The surface this binder covers is a patch of helices and loops where adjacent phenylalanines lie near small aliphatic residues, a glutamine and acidic side chains. It belongs to the citrate lyase acyl carrier protein of an Acholeplasmataceae bacterium.

Target sequence: MKIGIAGSLESSDCLVRAEASDKLEIQIESTVFEFFGNQIRKVILSTLEELGIKAIKIHVNDKGALDYTIRSRLLAAARRMEAS

Starting minibinder, 93 residues: SSDIKKAIKRMKKFLPVLKELKKLSEKELKKLFKKTDSGMSFDEFLKHYKILAKVADSTPEEAAKVLMKTFKSEQEQKKFMATALAIKKAKNQ

This is the structural model for those sequences.
Amino acid sequence: MKIGIAGSLESSDCLVRAEASDKLEIQIESTVFEFFGNQIRKVILSTLEELGIKAIKIHVNDKGALDYTIRSRLLAAARRMEAS
Amino acid sequence: SSDIKKAIKRMKKFLPVLKELKKLSEKELKKLFKKTDSGMSFDEFLKHYKILAKVADSTPEEAAKVLMKTFKSEQEQKKFMATALAIKKAKNQ
């Protein structure tokens, strides 16, 4: 059971949970989901592509994080997952 | 451009939020703002809010033009909208 967690629920941050899986599953919560949900999903997918990850369970709880913050937290969560 | 289309879609859903906040005095707005855990100062928020509040009753298309002129990036729009929604949440509690 490989899990990695990064980030926080503070303003302008996001909490990312990455779990090893044989499927690609992405769950997104965001204070601005109705306005930026598609953009948040695109950042997650592009980051996974850069990492070469095709199967993973991702849960992002976004509190207004900028794209680079989401990318950084996901990278950290994925690394922690692999190290676990 | 595709940016204006996204801005129009965002303003269609965001204009009701602006209309709700417009009912508040500046004093009430500041009081509620202080209850939020925002990453921006109240002066910074208020500067942009005063501009956007003037178009709260406009069409989504006109409001979207103002949105794009007010913020240089989508990331700045996201920060402002997250703050405005937090104030609305505090108002409704």

Every structure and outcome here reflects a computed view of the interface, not a laboratory measurement.

From the binder's helix 1, Arg10, Lys13 and Phe14 gather around target Phe35, joined by Met81 and Leu85 from helix 5. That later helix also sets Lys78 against target Val32 and Phe36, and Gln75 against target Asp67. Each trial edits the template, meaning the best design so far.

Trial 1 makes K78M and A82T, and the bond with the target is predicted to be far weaker than the template's. Besides packing, binder Lys78 forms a salt bridge with target Asp62 and a hydrogen bond to the backbone of target Ala65. Methionine is similarly long but can do neither, a plausible cause, though Thr82 also adds bulk near target Val32. The variant cannot be placed reliably, so its contacts are unknown.

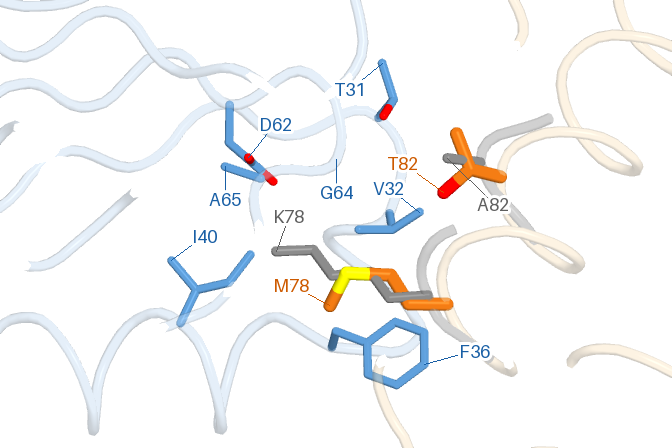
K78M and A82T near target Val32, Asp62 and Ala65, with old side chains gray, new ones orange and target residues blue. Here and below, any dashes link polar atoms that lie close in one sampled model; the description keeps to bonds found in a majority of the models.

Trial 2 combines K13F, G39R, K78I and A82I, and the variant is expected to bind far less strongly. Binder Lys13 originally rests on target Glu34 and Phe35, and loop residue Gly39 grazes target Ser12. No dependable arrangement emerges. Losing the charge at binder position 78 may matter, but so may the added bulk elsewhere.

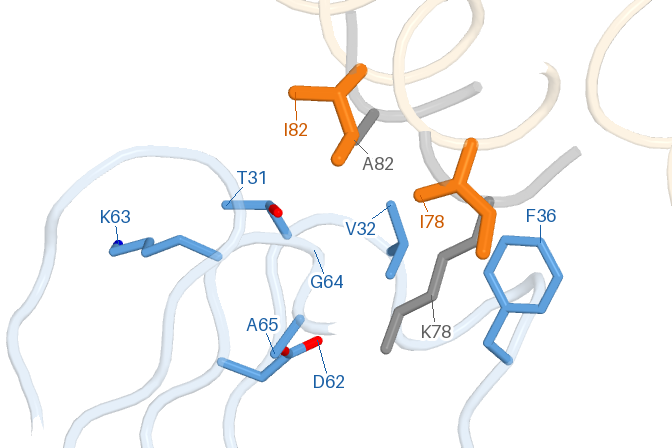
K78I and A82I beside target Val32, Phe36 and Asp62.

Trial 3, with Q75N and K78E, shows sharply reduced binding in the prediction. Binder Gln75 hydrogen-bonds to the backbone and side chain of target Asp67, which the shorter asparagine may not reach. Glutamate brings negative charge toward target Asp62. Both explanations are inferences, since the variant's placement is uncertain.

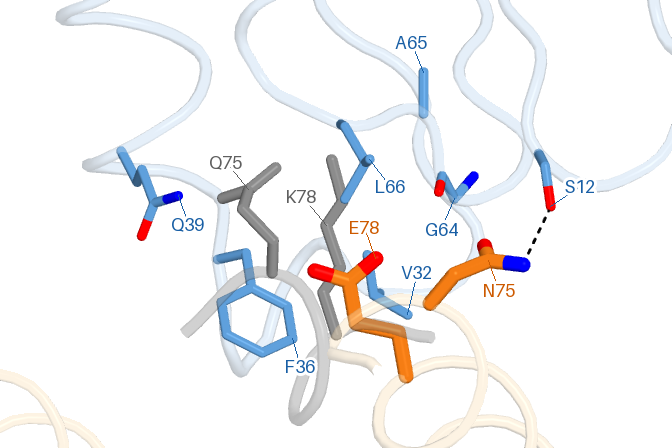
K78E and Q75N with target Phe36, Ala65 and Leu66.

Trial 4 sets K78L and L85Y against the template, and modelled binding is judged far worse, with no trustworthy docking. Leucine offers hydrocarbon to target Val32 and Phe36 but lacks lysine's polar tip. Tyrosine puts a larger ring where binder Leu85 meets target Phe35, so either edit could contribute.

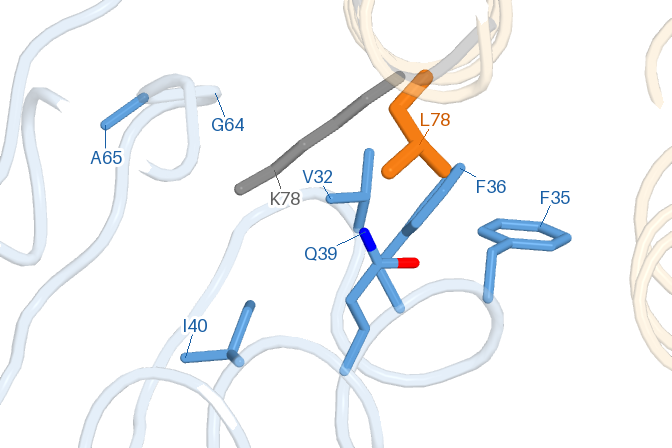
K78L, overlaid on the template's pose, near target Val32, Phe36 and Ile40.

Trial 5 introduces E74D, Q75H, K78P and L85G, a large predicted setback. All lie in binder helix 5, which proline can kink and glycine can loosen. The side chains that engage target Asp67, Asp62 and Phe35 change together, and no clear binding mode remains.

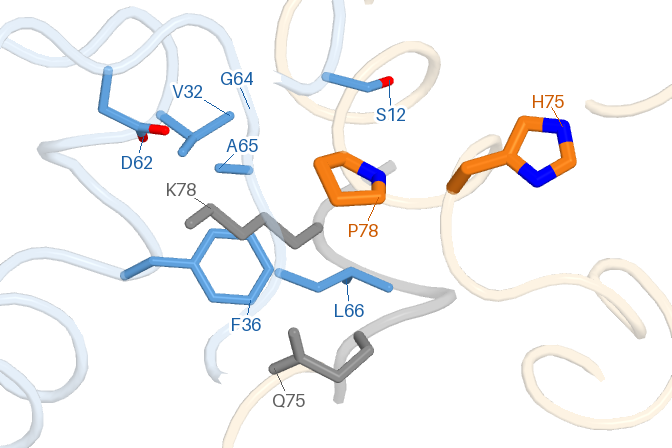
K78P and Q75H near target Phe36, Asp62 and Leu66.

In trial 6, with E74H and Q75I, the computed association is far weaker. Binder Glu74 only brushes target Phe36 and Gln39, whereas isoleucine removes the amide that binder Gln75 offers to target Asp67. That loss is the likelier cause, although the complex is too uncertain to confirm it. Keeping binder Lys78 is evidently not enough.

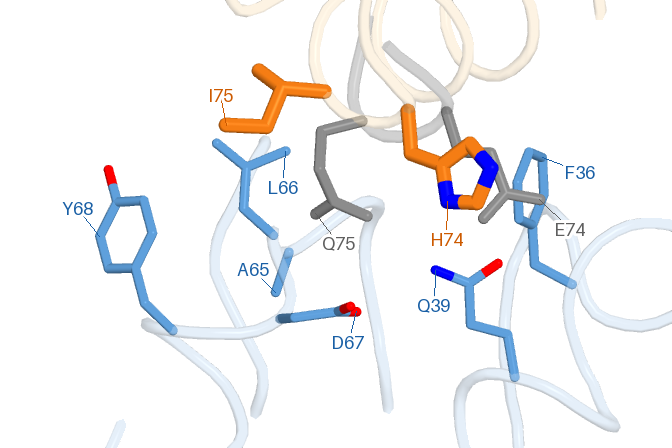
Q75I and E74H, superimposed on the template's pose, by target Phe36, Gln39 and Asp67.

Trial 7 pairs Q75E with K78V, and the variant is predicted to bind much less strongly. Glutamate may be repelled by target Asp67, while valine is short and has no charge for target Asp62. The prediction does not settle on new contacts.

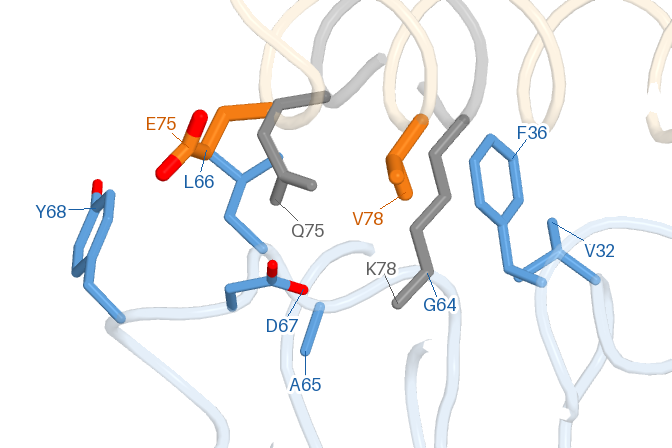
K78V and Q75E alongside target Val32, Phe36 and Asp67.

Trial 8, carrying R10V, S38V, Q77I and K78Y, shows greatly reduced modelled binding. Binder Ser38 and Gln77 are peripheral, but Arg10 hydrogen-bonds to target Gln39 and the backbone of target Phe35, which a valine side chain cannot do. A rigid, neutral tyrosine may also fit poorly where binder Lys78 lies. No reliable structure separates these possibilities.

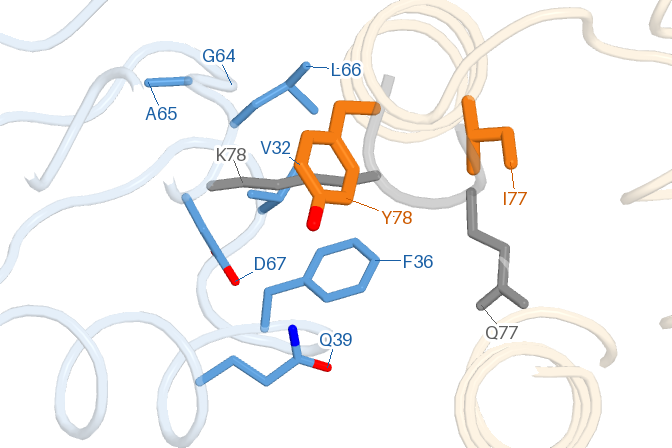
K78Y and Q77I near target Phe36, Gln39 and Asp67.

Trial 9 compares R10Y and S38I with the template, and predicted binding is judged worse, though less drastically than in the earlier trials. Tyrosine may not reproduce arginine's fit on target Phe35 and Phe36, and isoleucine enlarges a binder loop residue that skims target Ser11. Where this variant sits is unresolved.

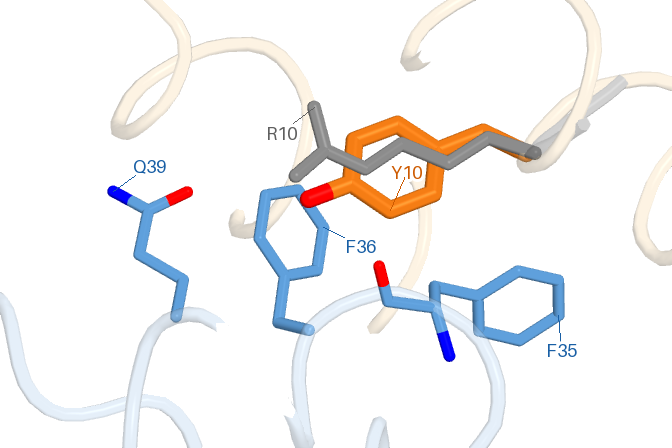
R10Y, laid over the template's pose, with target Phe35, Phe36 and Gln39.

Trial 10 brings in R10A, F14V, K78S and L85M, a severe setback for computed binding. Binder positions 10, 14 and 78 all shrink, which probably uncovers target Phe35 and Phe36 and forfeits the salt bridge to target Asp62. No convincing complex is found.

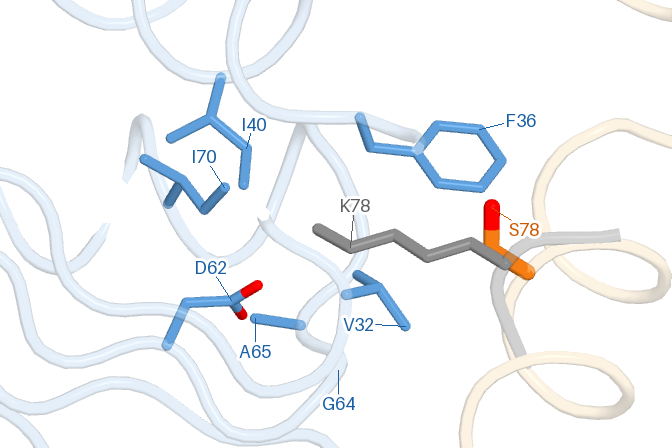
K78S, overlaid on the template's pose, among target Val32, Phe36 and Asp62.

With F14Y and M81L in trial 11, the binder's expected hold on the target is far weaker. Both original residues lie against target Phe35, and binder Met81 also reaches target Phe36. An added hydroxyl or a branched chain may disturb that packing, but without a credible placement the contacts do not explain so large a loss.

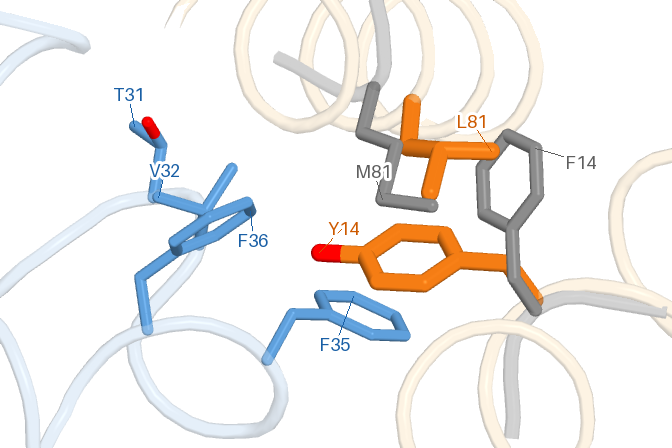
M81L and F14Y, superimposed on the template's pose, beside target Phe35 and Phe36.

Trial 12 makes R10T, F14L, T36V and S38T, and the variant is predicted to bind about as strongly as the template. Binder Thr10 still touches target Phe35 but loses arginine's hydrogen bonds. Leu14 and Val36 make no lasting contact, and Thr38 stays marginal. The binder shifts, loosening Gln75 from target Asp67 and Lys78 from target Val32. Meanwhile its Asp37 gains a salt bridge and hydrogen bond with target Lys63, and its Gly39 bonds backbone to backbone with target Ser11. These gains may offset the losses. The starting design remains the template.

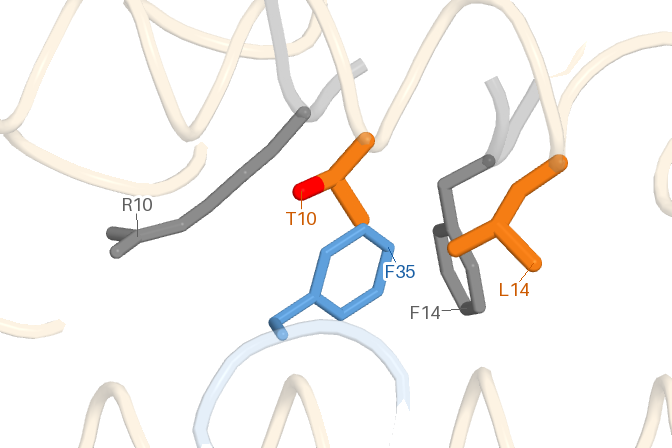
R10T and F14L at target Phe35, with the old binder laid onto the new pose.

Trial 13, with D37K, I51K, L52M and M81F, shows greatly improved predicted binding. Binder Phe81 covers target Phe35 and Phe36 as methionine does, and binder Lys78 now reaches target Ile40 too. In the binder's loop, Lys37 gives up the backbone hydrogen bond and close packing with target Ser11, while positions 51 and 52 in helix 3 have no steady contact before or after. A ring nestling against the target's aromatic pair is an attractive explanation, but no variant isolates it. All four edits pass into the new template.

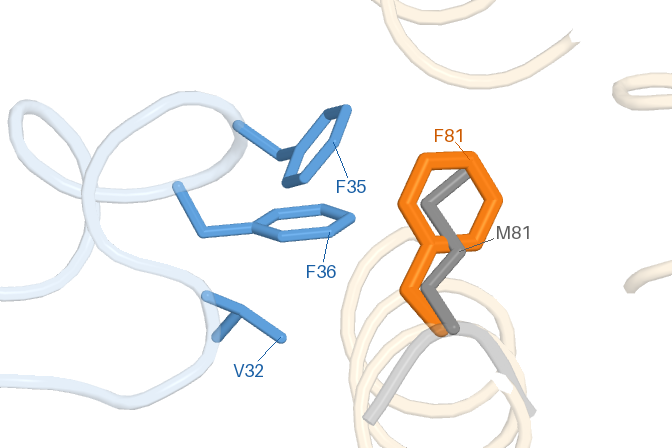
M81F against target Val32, Phe35 and Phe36.

Trial 14 weighs K37F, Q75E, Q77I and F81W against this template, and computed binding is judged far worse. Glutamate again replaces the neutral amide beside target Asp67, and isoleucine replaces binder Gln77, which now leans on target Phe36. Tryptophan may be too large for the space binder Phe81 fills. The variant's position is too doubtful to assign blame.

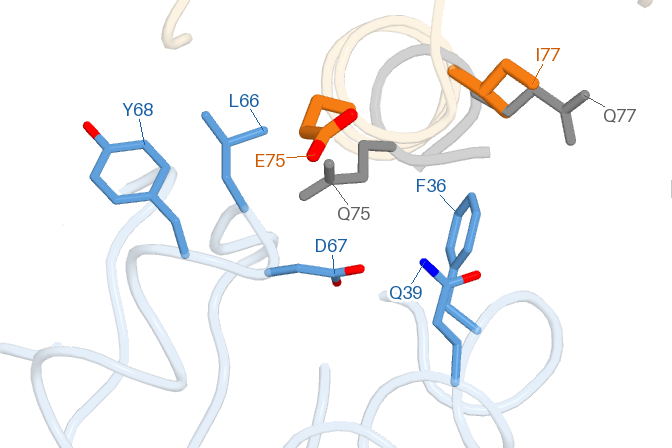
Q75E and Q77I near target Phe36, Leu66 and Asp67.

Introduced in trial 15, R10N, F14L, F81I and A82M are a major predicted setback. Binder Asn10 loses the hydrogen bond to the backbone of target Phe35, Leu14 scarcely reaches that residue, and Lys78 withdraws from target Ile40. Binder Ile81 still meets both target phenylalanines, and Met82 spreads over target Val32, Lys63 and Gly64. Binder Lys13 and Glu74 even gain hydrogen bonds, to target Glu34 and Gln39 respectively. Poorer packing around the aromatic pair may outweigh these additions.

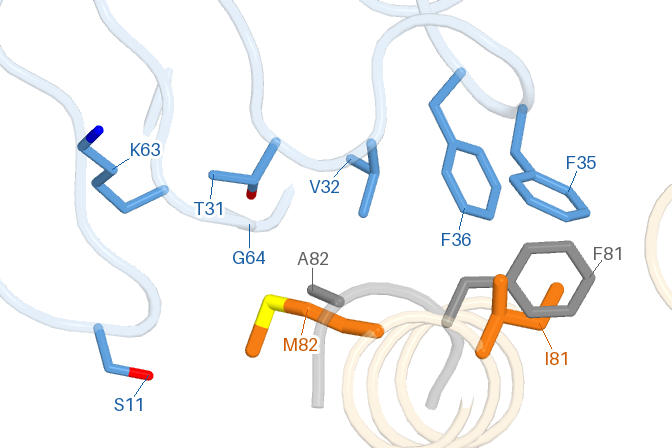
A82M and F81I with target Val32, Phe35, Phe36 and Lys63.

In trial 16, with G39D and K78R, the modelled bond with the target is stronger. Binder Arg78 keeps lysine's packing on target Val32, Phe36 and Ile40 and its hydrogen bond to the Ala65 backbone. It leaves target Gly64, moves the salt bridge from target Asp62 to Asp67, and adds a hydrogen bond to target Gln39. Arginine's broad, charged tip seems well suited to bridging these partners, although the edit is not tested alone. Binder Asp39, like the glycine, only grazes target Ser12. Elsewhere, binder Glu74 settles on target Gln39, and Ala82 and Leu85 on target Thr31, with Leu85 leaving target Phe35. Both edits join the template.

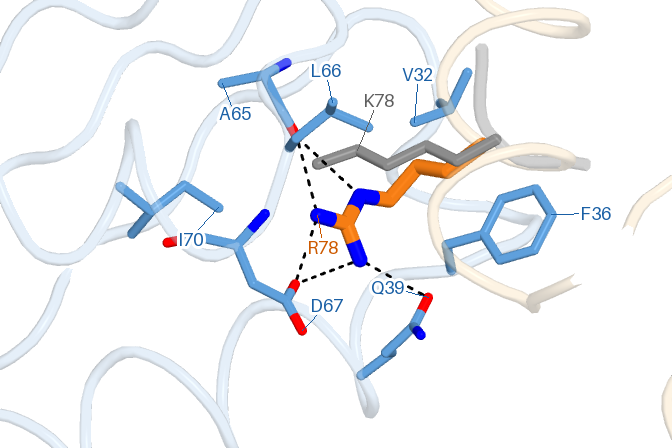
K78R among target Val32, Phe36, Gln39, Ala65 and Asp67.

Trial 17 makes E76Y, R78Q, F81L and A82N, and the variant is expected to bind far less strongly. Glutamine cannot form the salt bridge with target Asp67, and leucine removes the ring facing target Phe35 and Phe36. Asparagine may crowd target Thr31, while binder Glu76 has little contact with target Leu66 to lose. No secure placement tests these ideas, and the template stays.

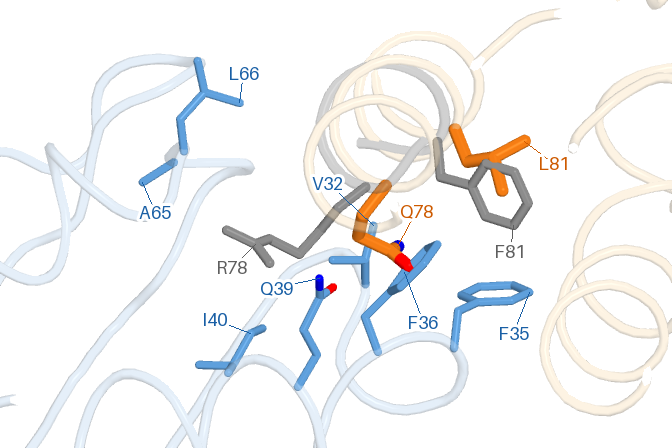
R78Q and F81L, overlaid on the template's pose, near target Phe35, Phe36 and Gln39.

The best design overall comes from trial 16. It carries D37K, G39D, I51K, L52M, K78R and M81F, and is predicted to bind far better than the start, with a confidently modelled interface.

Final sequence: SSDIKKAIKRMKKFLPVLKELKKLSEKELKKLFKKTKSDMSFDEFLKHYKKMAKVADSTPEEAAKVLMKTFKSEQEQRKFFATALAIKKAKNQ

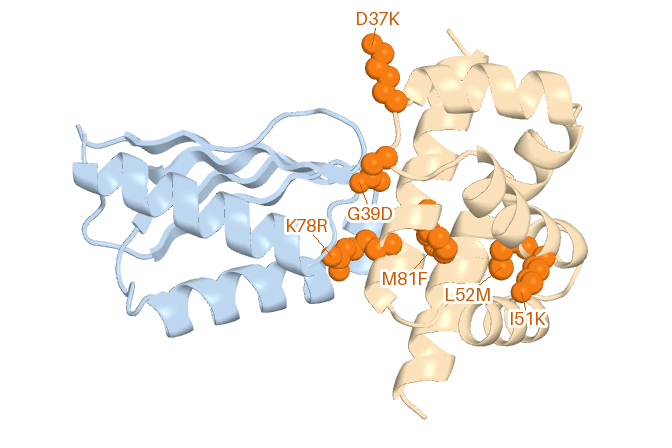
The whole final complex, with the target pale blue, the binder pale orange and side chains that differ from the start as orange spheres.

For this target, the predictions favor a long, positively charged side chain at binder position 78, able to lie along target Val32, Phe36 and Ile40 and end at an aspartate. Lysine serves, and the best design has arginine. Every variant with a neutral or acidic residue there fares far worse, always in company with other edits. At binder position 75 they favor glutamine, hydrogen-bonded to the backbone of target Asp67.

They also favor close cover of target Phe35 and Phe36, with phenylalanine at binder position 81 supported by Arg10, Lys13 and Phe14. Binder positions 10 and 14 appear to have some latitude when new loop contacts compensate. The choices to avoid, on this grouped evidence, are acids at binder positions 75 and 78, leucine, isoleucine or tryptophan at 81, residues larger than alanine at 82, and helix breakers in helix 5.